Antibody Fv substitutions against a tail assembly chaperone

The Fv covers a mostly helical surface on a tail assembly chaperone from Thermodesulfobacteriota, where charged side chains and methionines sit beside a little strand and some loops. All structures and binding changes here come from computation, and none has been checked by experiment.

Target sequence: MSQRKFRRAQQKSGKPQSQPQPSPSTTHQPSVQALVWYKEEHWLTLKEMFVDGDMLPASFDDWLTRAEKMKKDAEAAGDAVIKVFIDPETFPGWCESKGLPMDSEARSQLAIEVAQAQSFSV

Starting Fv: VH: QVQLVQSGAEVKKPGSSVKVSCKASGYTFNIASISWVRQAPGQGLEWMGRIDPNYGTTNYAQKFQGRVTITADKSTSTAYMELSSLRSEDTAVYYCARPDLLGDSPNILSYWGQGTTVTVSS VL: QSVLTQPPSASGTPGQRVTISCSGSSSNFGKLWINWYQQLPGTAPKLLIYDDKYRPRGVPDRFSGSKSGTSASLAISGLQSEDEADYYCAAWIKKTYTWVFGGGIKLTVL

Numbering is sequential along each chain, and binder residues are marked VH or VL. Each mutant is made from and compared with the template, meaning the best design so far.

Basically, VH arginine 98 to aspartate, VH glycine 103 to threonine and VL tyrosine 54 to arginine push predicted binding sharply downward. No reliable pose emerges. VH Arg98 normally forms a salt bridge with target Glu105, which aspartate would probably repel, though the other substitutions may contribute.

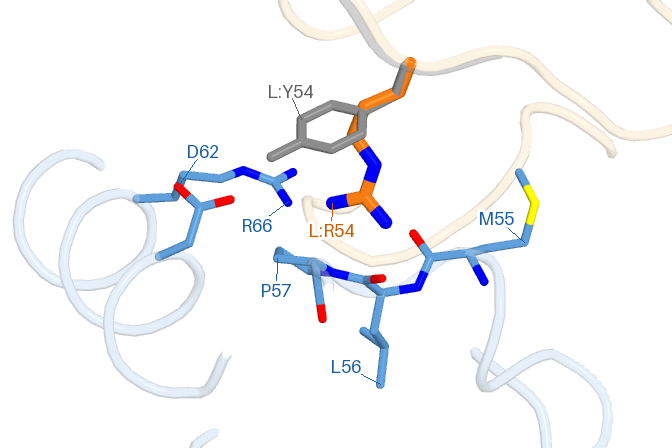
VL tyrosine 54 to arginine on the template's pose, near target Pro57 and Arg66, with the old side chain gray, the new one orange and target residues blue. Each close-up shows one of several predicted models, with close polar atoms joined by dashes; the text follows the consensus of the predictions, so the two can differ.

VL tryptophan 33 to phenylalanine, compared with the template, produces roughly equivalent modelled binding. The smaller CDR-L1 ring loses target Met70 but still lies against Arg66 and Lys69, which apparently suffices.

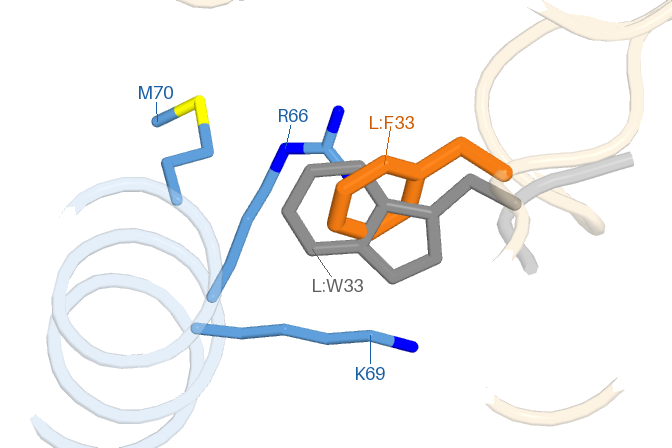
VL tryptophan 33 to phenylalanine, with target Arg66, Lys69 and Met70.

The binder bearing VH threonine 28 to glutamine is expected to engage the target about as tightly as the template does. The longer CDR-H1 side chain turns a glancing contact with target Gln109 into packing and a hydrogen bond, without evident benefit.

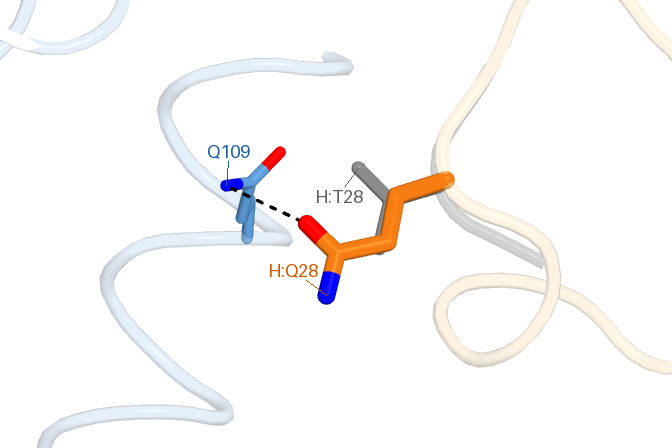
VH threonine 28 to glutamine beside target Gln109, with the template overlaid on the mutant's pose.

As for VL lysine 31 to tyrosine, computed binding is essentially unaffected. The ring adds packing against target Lys69, while the existing hydrogen bond to that residue runs through backbone and survives the swap.

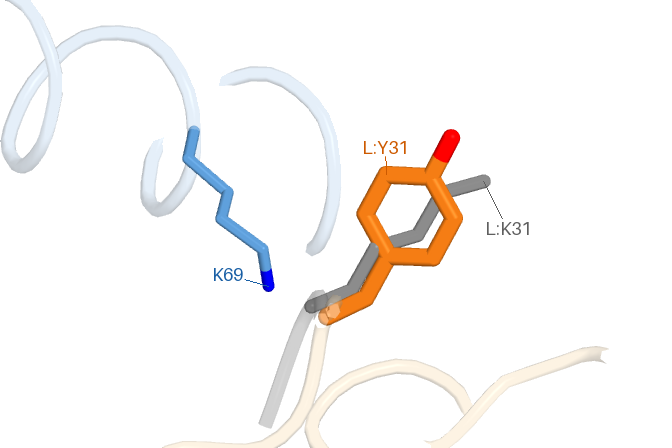
VL lysine 31 to tyrosine, with target Lys69.

Summary for VH glycine 103 to lysine, VL tryptophan 33 to glutamine and VL arginine 57 to tyrosine: a large predicted setback. The mutant cannot be placed with confidence. It gives up both the aromatic face of VL Trp33 and the charge that pairs VL Arg57 with target Asp54, but the blame cannot be divided among the three substitutions.

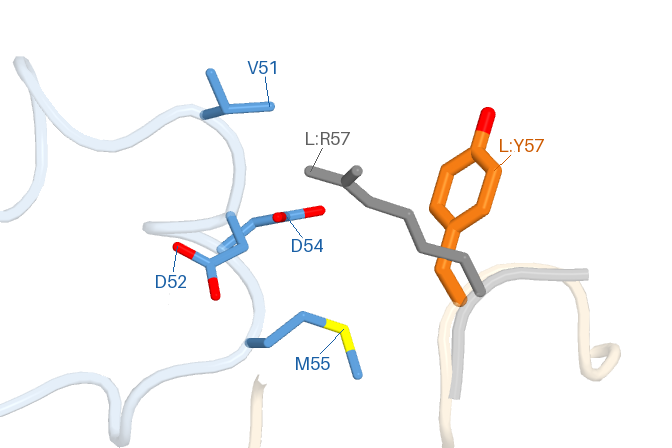
VL arginine 57 to tyrosine on the template's pose, with target Val51, Asp52, Asp54 and Met55.

Basically, VH isoleucine 108 to serine pushes predicted binding strongly upward, and this mutant becomes the template. Neither residue holds a steady contact with the target, so direct contacts don't explain the gain. The pose shifts, perhaps because a small polar residue lets CDR-H3 settle differently.

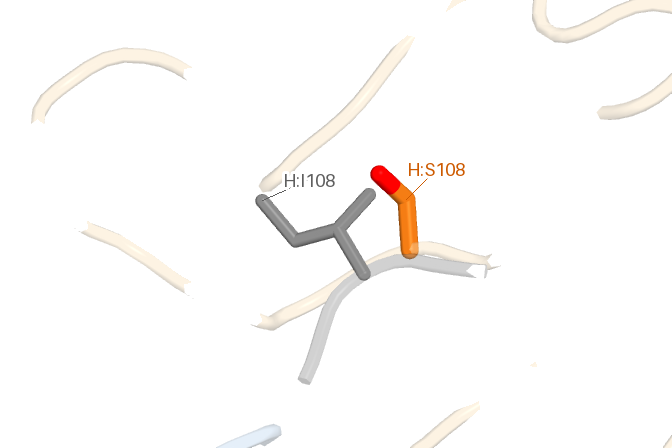
VH isoleucine 108 to serine, with no target residue near enough to draw.

VH glycine 103 to threonine, compared with the new template, produces much looser modelled binding. The glycine makes a backbone hydrogen bond to target Arg66, whereas the mutant finds no dependable pose. A branched side chain probably crowds or distorts this part of CDR-H3, which would also fit both earlier mutants lacking the glycine.

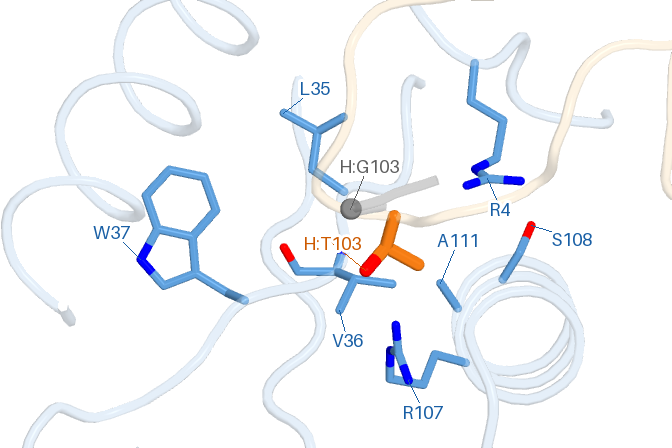
VH glycine 103 to threonine on the template's pose, near target Val36, Trp37 and Arg107.

The binder bearing VH tyrosine 55 to isoleucine and VL tyrosine 50 to asparagine is predicted to hold the target less tightly. VL Tyr50, a framework residue, rests against target Met55 and hydrogen bonds to its backbone, while asparagine only grazes Arg66. New packing of VH Ile55 on target Arg7 and VH Pro106 on target Met70 seemingly fails to compensate.

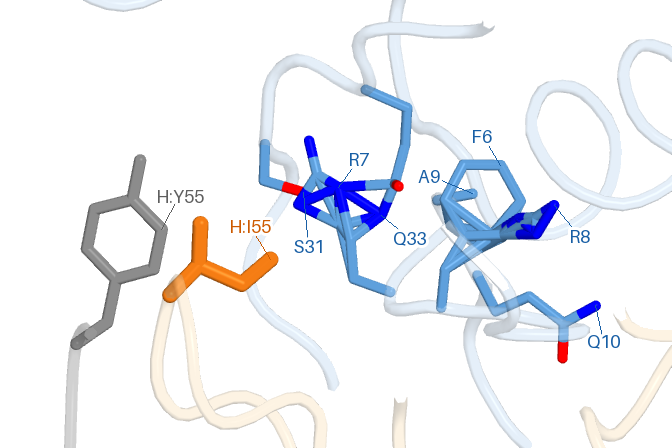
VH tyrosine 55 to isoleucine, near target Arg7, Ser31 and Gln33.

With VL lysine 31 to aspartate, VL lysine 94 to proline and VL threonine 98 to alanine, computed binding improves, and all three enter the template. VL Asp31 keeps the backbone hydrogen bond to target Lys69, and its charge may suit that neighbor better. VL Pro94 still sits against target Asp73 but loses the lysine's other contacts, including a salt bridge to Asp79. VL position 98 has no steady contact either way. The pose also changes, so the source of the gain is unclear.

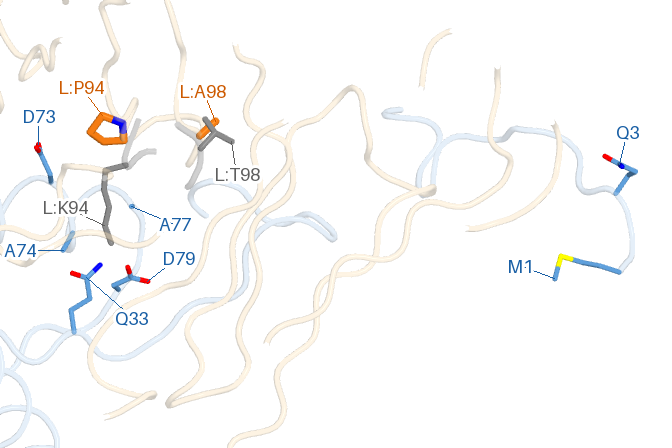
VL lysine 94 to proline and threonine 98 to alanine, near target Gln33, Asp73 and Asp79.

Summary for VH threonine 28 to histidine, VH arginine 98 to tyrosine and VL tyrosine 50 to leucine: a major predicted setback. In a different pose, VH position 28 trades target Gln109 for Glu105. The VH Arg98 salt bridge to target Glu105 and the VL Tyr50 packing against target Met55 both disappear, and either loss could matter.

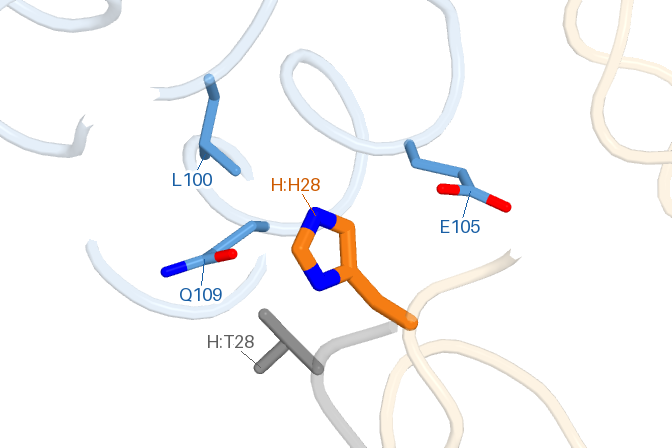
VH threonine 28 to histidine, with target Leu100, Glu105 and Gln109.

Basically, VH leucine 101 to tyrosine, VL threonine 96 to asparagine and VL tyrosine 97 to tryptophan push modelled binding downward. In the altered pose, VH Tyr101 retains the backbone bond to target Ser104 but leans on Ser108 instead of Glu105, and VL Asn96 just brushes target Ser25. VL Trp97 keeps target Ala77 but loses His28 and the hydrogen bond to Asp79, a plausible part of the cost.

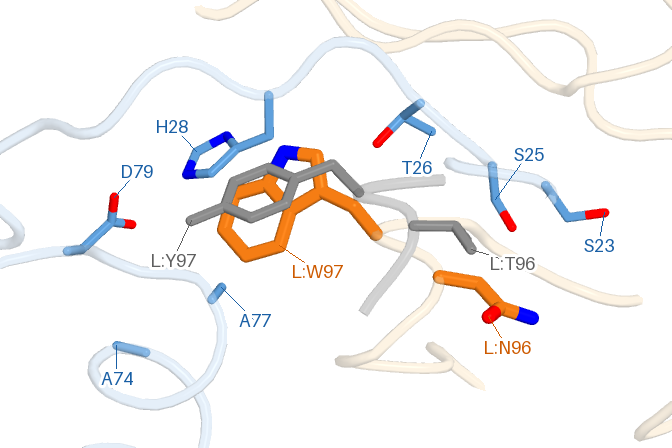
VL tyrosine 97 to tryptophan and threonine 96 to asparagine, near target Ser25, His28, Ala77 and Asp79.

VL lysine 95 to serine plus VL tyrosine 97 to histidine, set against the template, produces about the same predicted binding. VL position 95 has no lasting contact before or after. The pose differs and the histidine also loses target His28, but it keeps Ala77 and the Asp79 hydrogen bond, suggesting that a smaller polar ring can serve here in CDR-L3.

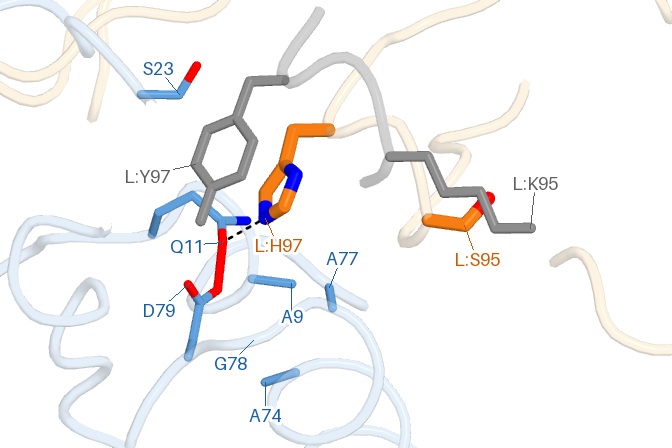
VL tyrosine 97 to histidine and lysine 95 to serine, near target Ala77 and Asp79.

The binder bearing VH aspartate 52 to asparagine, VH serine 105 to glycine and VL tyrosine 54 to phenylalanine is expected to engage the target far less tightly. VH position 52 makes no steady contact, and the other two lose only faint contacts with target Arg66, which hardly explains the drop. CDR-H3 may rearrange: VH Leu101 loses its backbone bond to target Ser104, while VH Gly103 gains one to target Arg66.

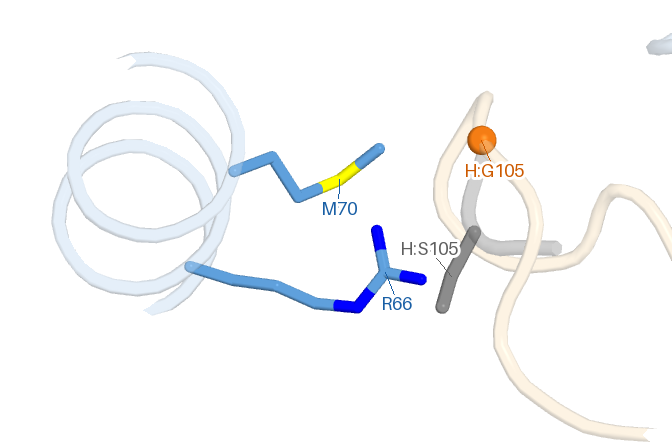
VH serine 105 to glycine, with target Arg66 and Met70.

On the matter of VH tyrosine 27 to lysine and VL tyrosine 54 to glutamine, computed binding suffers badly. No trustworthy pose results. The tyrosines only skim target Glu105 and Arg66, respectively, so their value may lie in supporting the binder's loops.

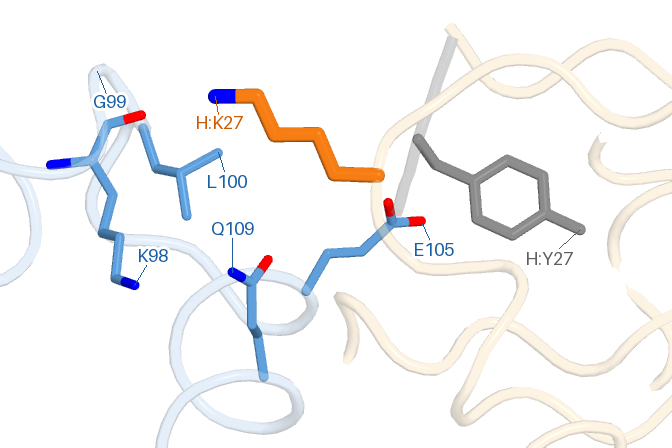
VH tyrosine 27 to lysine on the template's pose, near target Leu100, Glu105 and Gln109.

Summary for VL aspartate 51 to arginine: a large predicted setback. This CDR-L2 aspartate forms a salt bridge with target Arg66, and the substitution puts two positive charges together instead. Repulsion and the lost pairing likely outweigh new contacts from VL Tyr54 to target Arg66 and from VH Thr57 to target Gln29.

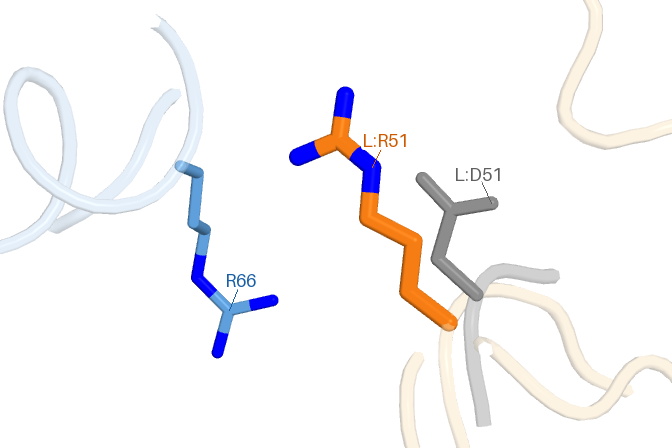
VL aspartate 51 to arginine, with target Arg66.

Basically, VH threonine 57 to valine and VH serine 110 to glycine push predicted binding upward, and both are kept. The CDR-H2 valine lightly touches target Gln29 and Ser31, as threonine does, and now His28 too, while VH position 110 has no steady contact. The benefit may be indirect, since in the shifted pose VL Asp31 packs against target Lys69 and VL Tyr50 regains its bond to the target Met55 backbone, although VL Arg57 stops packing there.

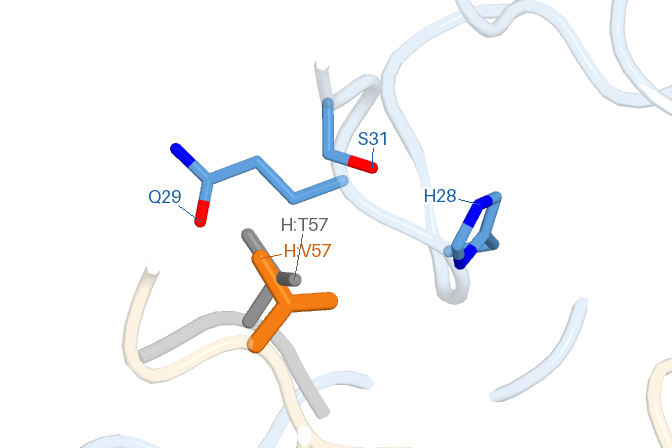
VH threonine 57 to valine, with target His28, Gln29 and Ser31.

That mutant is the best overall and is predicted to bind far better than the start. It carries VH Val57, Ser108 and Gly110 with VL Asp31, Pro94 and Ala98.

Final Fv: VH: QVQLVQSGAEVKKPGSSVKVSCKASGYTFNIASISWVRQAPGQGLEWMGRIDPNYGVTNYAQKFQGRVTITADKSTSTAYMELSSLRSEDTAVYYCARPDLLGDSPNSLGYWGQGTTVTVSS VL: QSVLTQPPSASGTPGQRVTISCSGSSSNFGDLWINWYQQLPGTAPKLLIYDDKYRPRGVPDRFSGSKSGTSASLAISGLQSEDEADYYCAAWIPKTYAWVFGGGIKLTVL

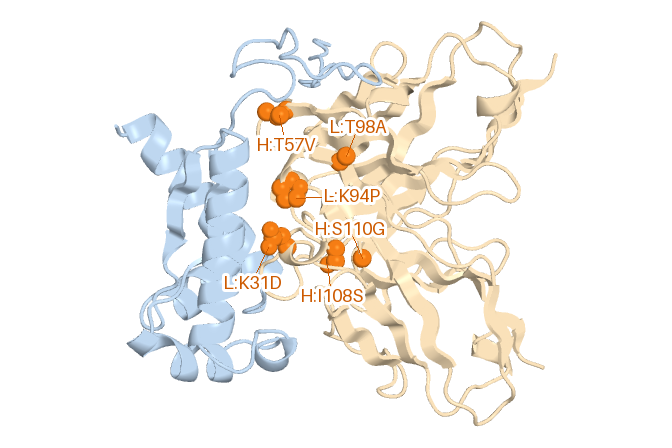
The final complex, with the target pale blue, the binder pale orange and side chains that differ from the start as orange spheres.

So the predictions favor matching this target's charges, most clearly with an acid at VL 51 opposite target Arg66. The best model also pairs VH Arg98 with target Glu105, VL Arg57 with target Asp54, and the unvaried VH Asp104 with target Arg107. Around these, they favor an aromatic ring at VL 33 over target Arg66 and Lys69, tyrosine at VL 50 against target Met55, and tyrosine or histidine at VL 97 beside target Ala77. VL 31 tolerates quite different side chains.

In CDR-H3 the predictions favor glycine at VH 103 and serine over isoleucine at VH 108. They argue against added bulk at VH 103 and against reversing a paired charge. Less certainly, because the evidence comes from combined substitutions, they also discourage replacing VH Tyr27 or VL Tyr54, however little those rings touch the target.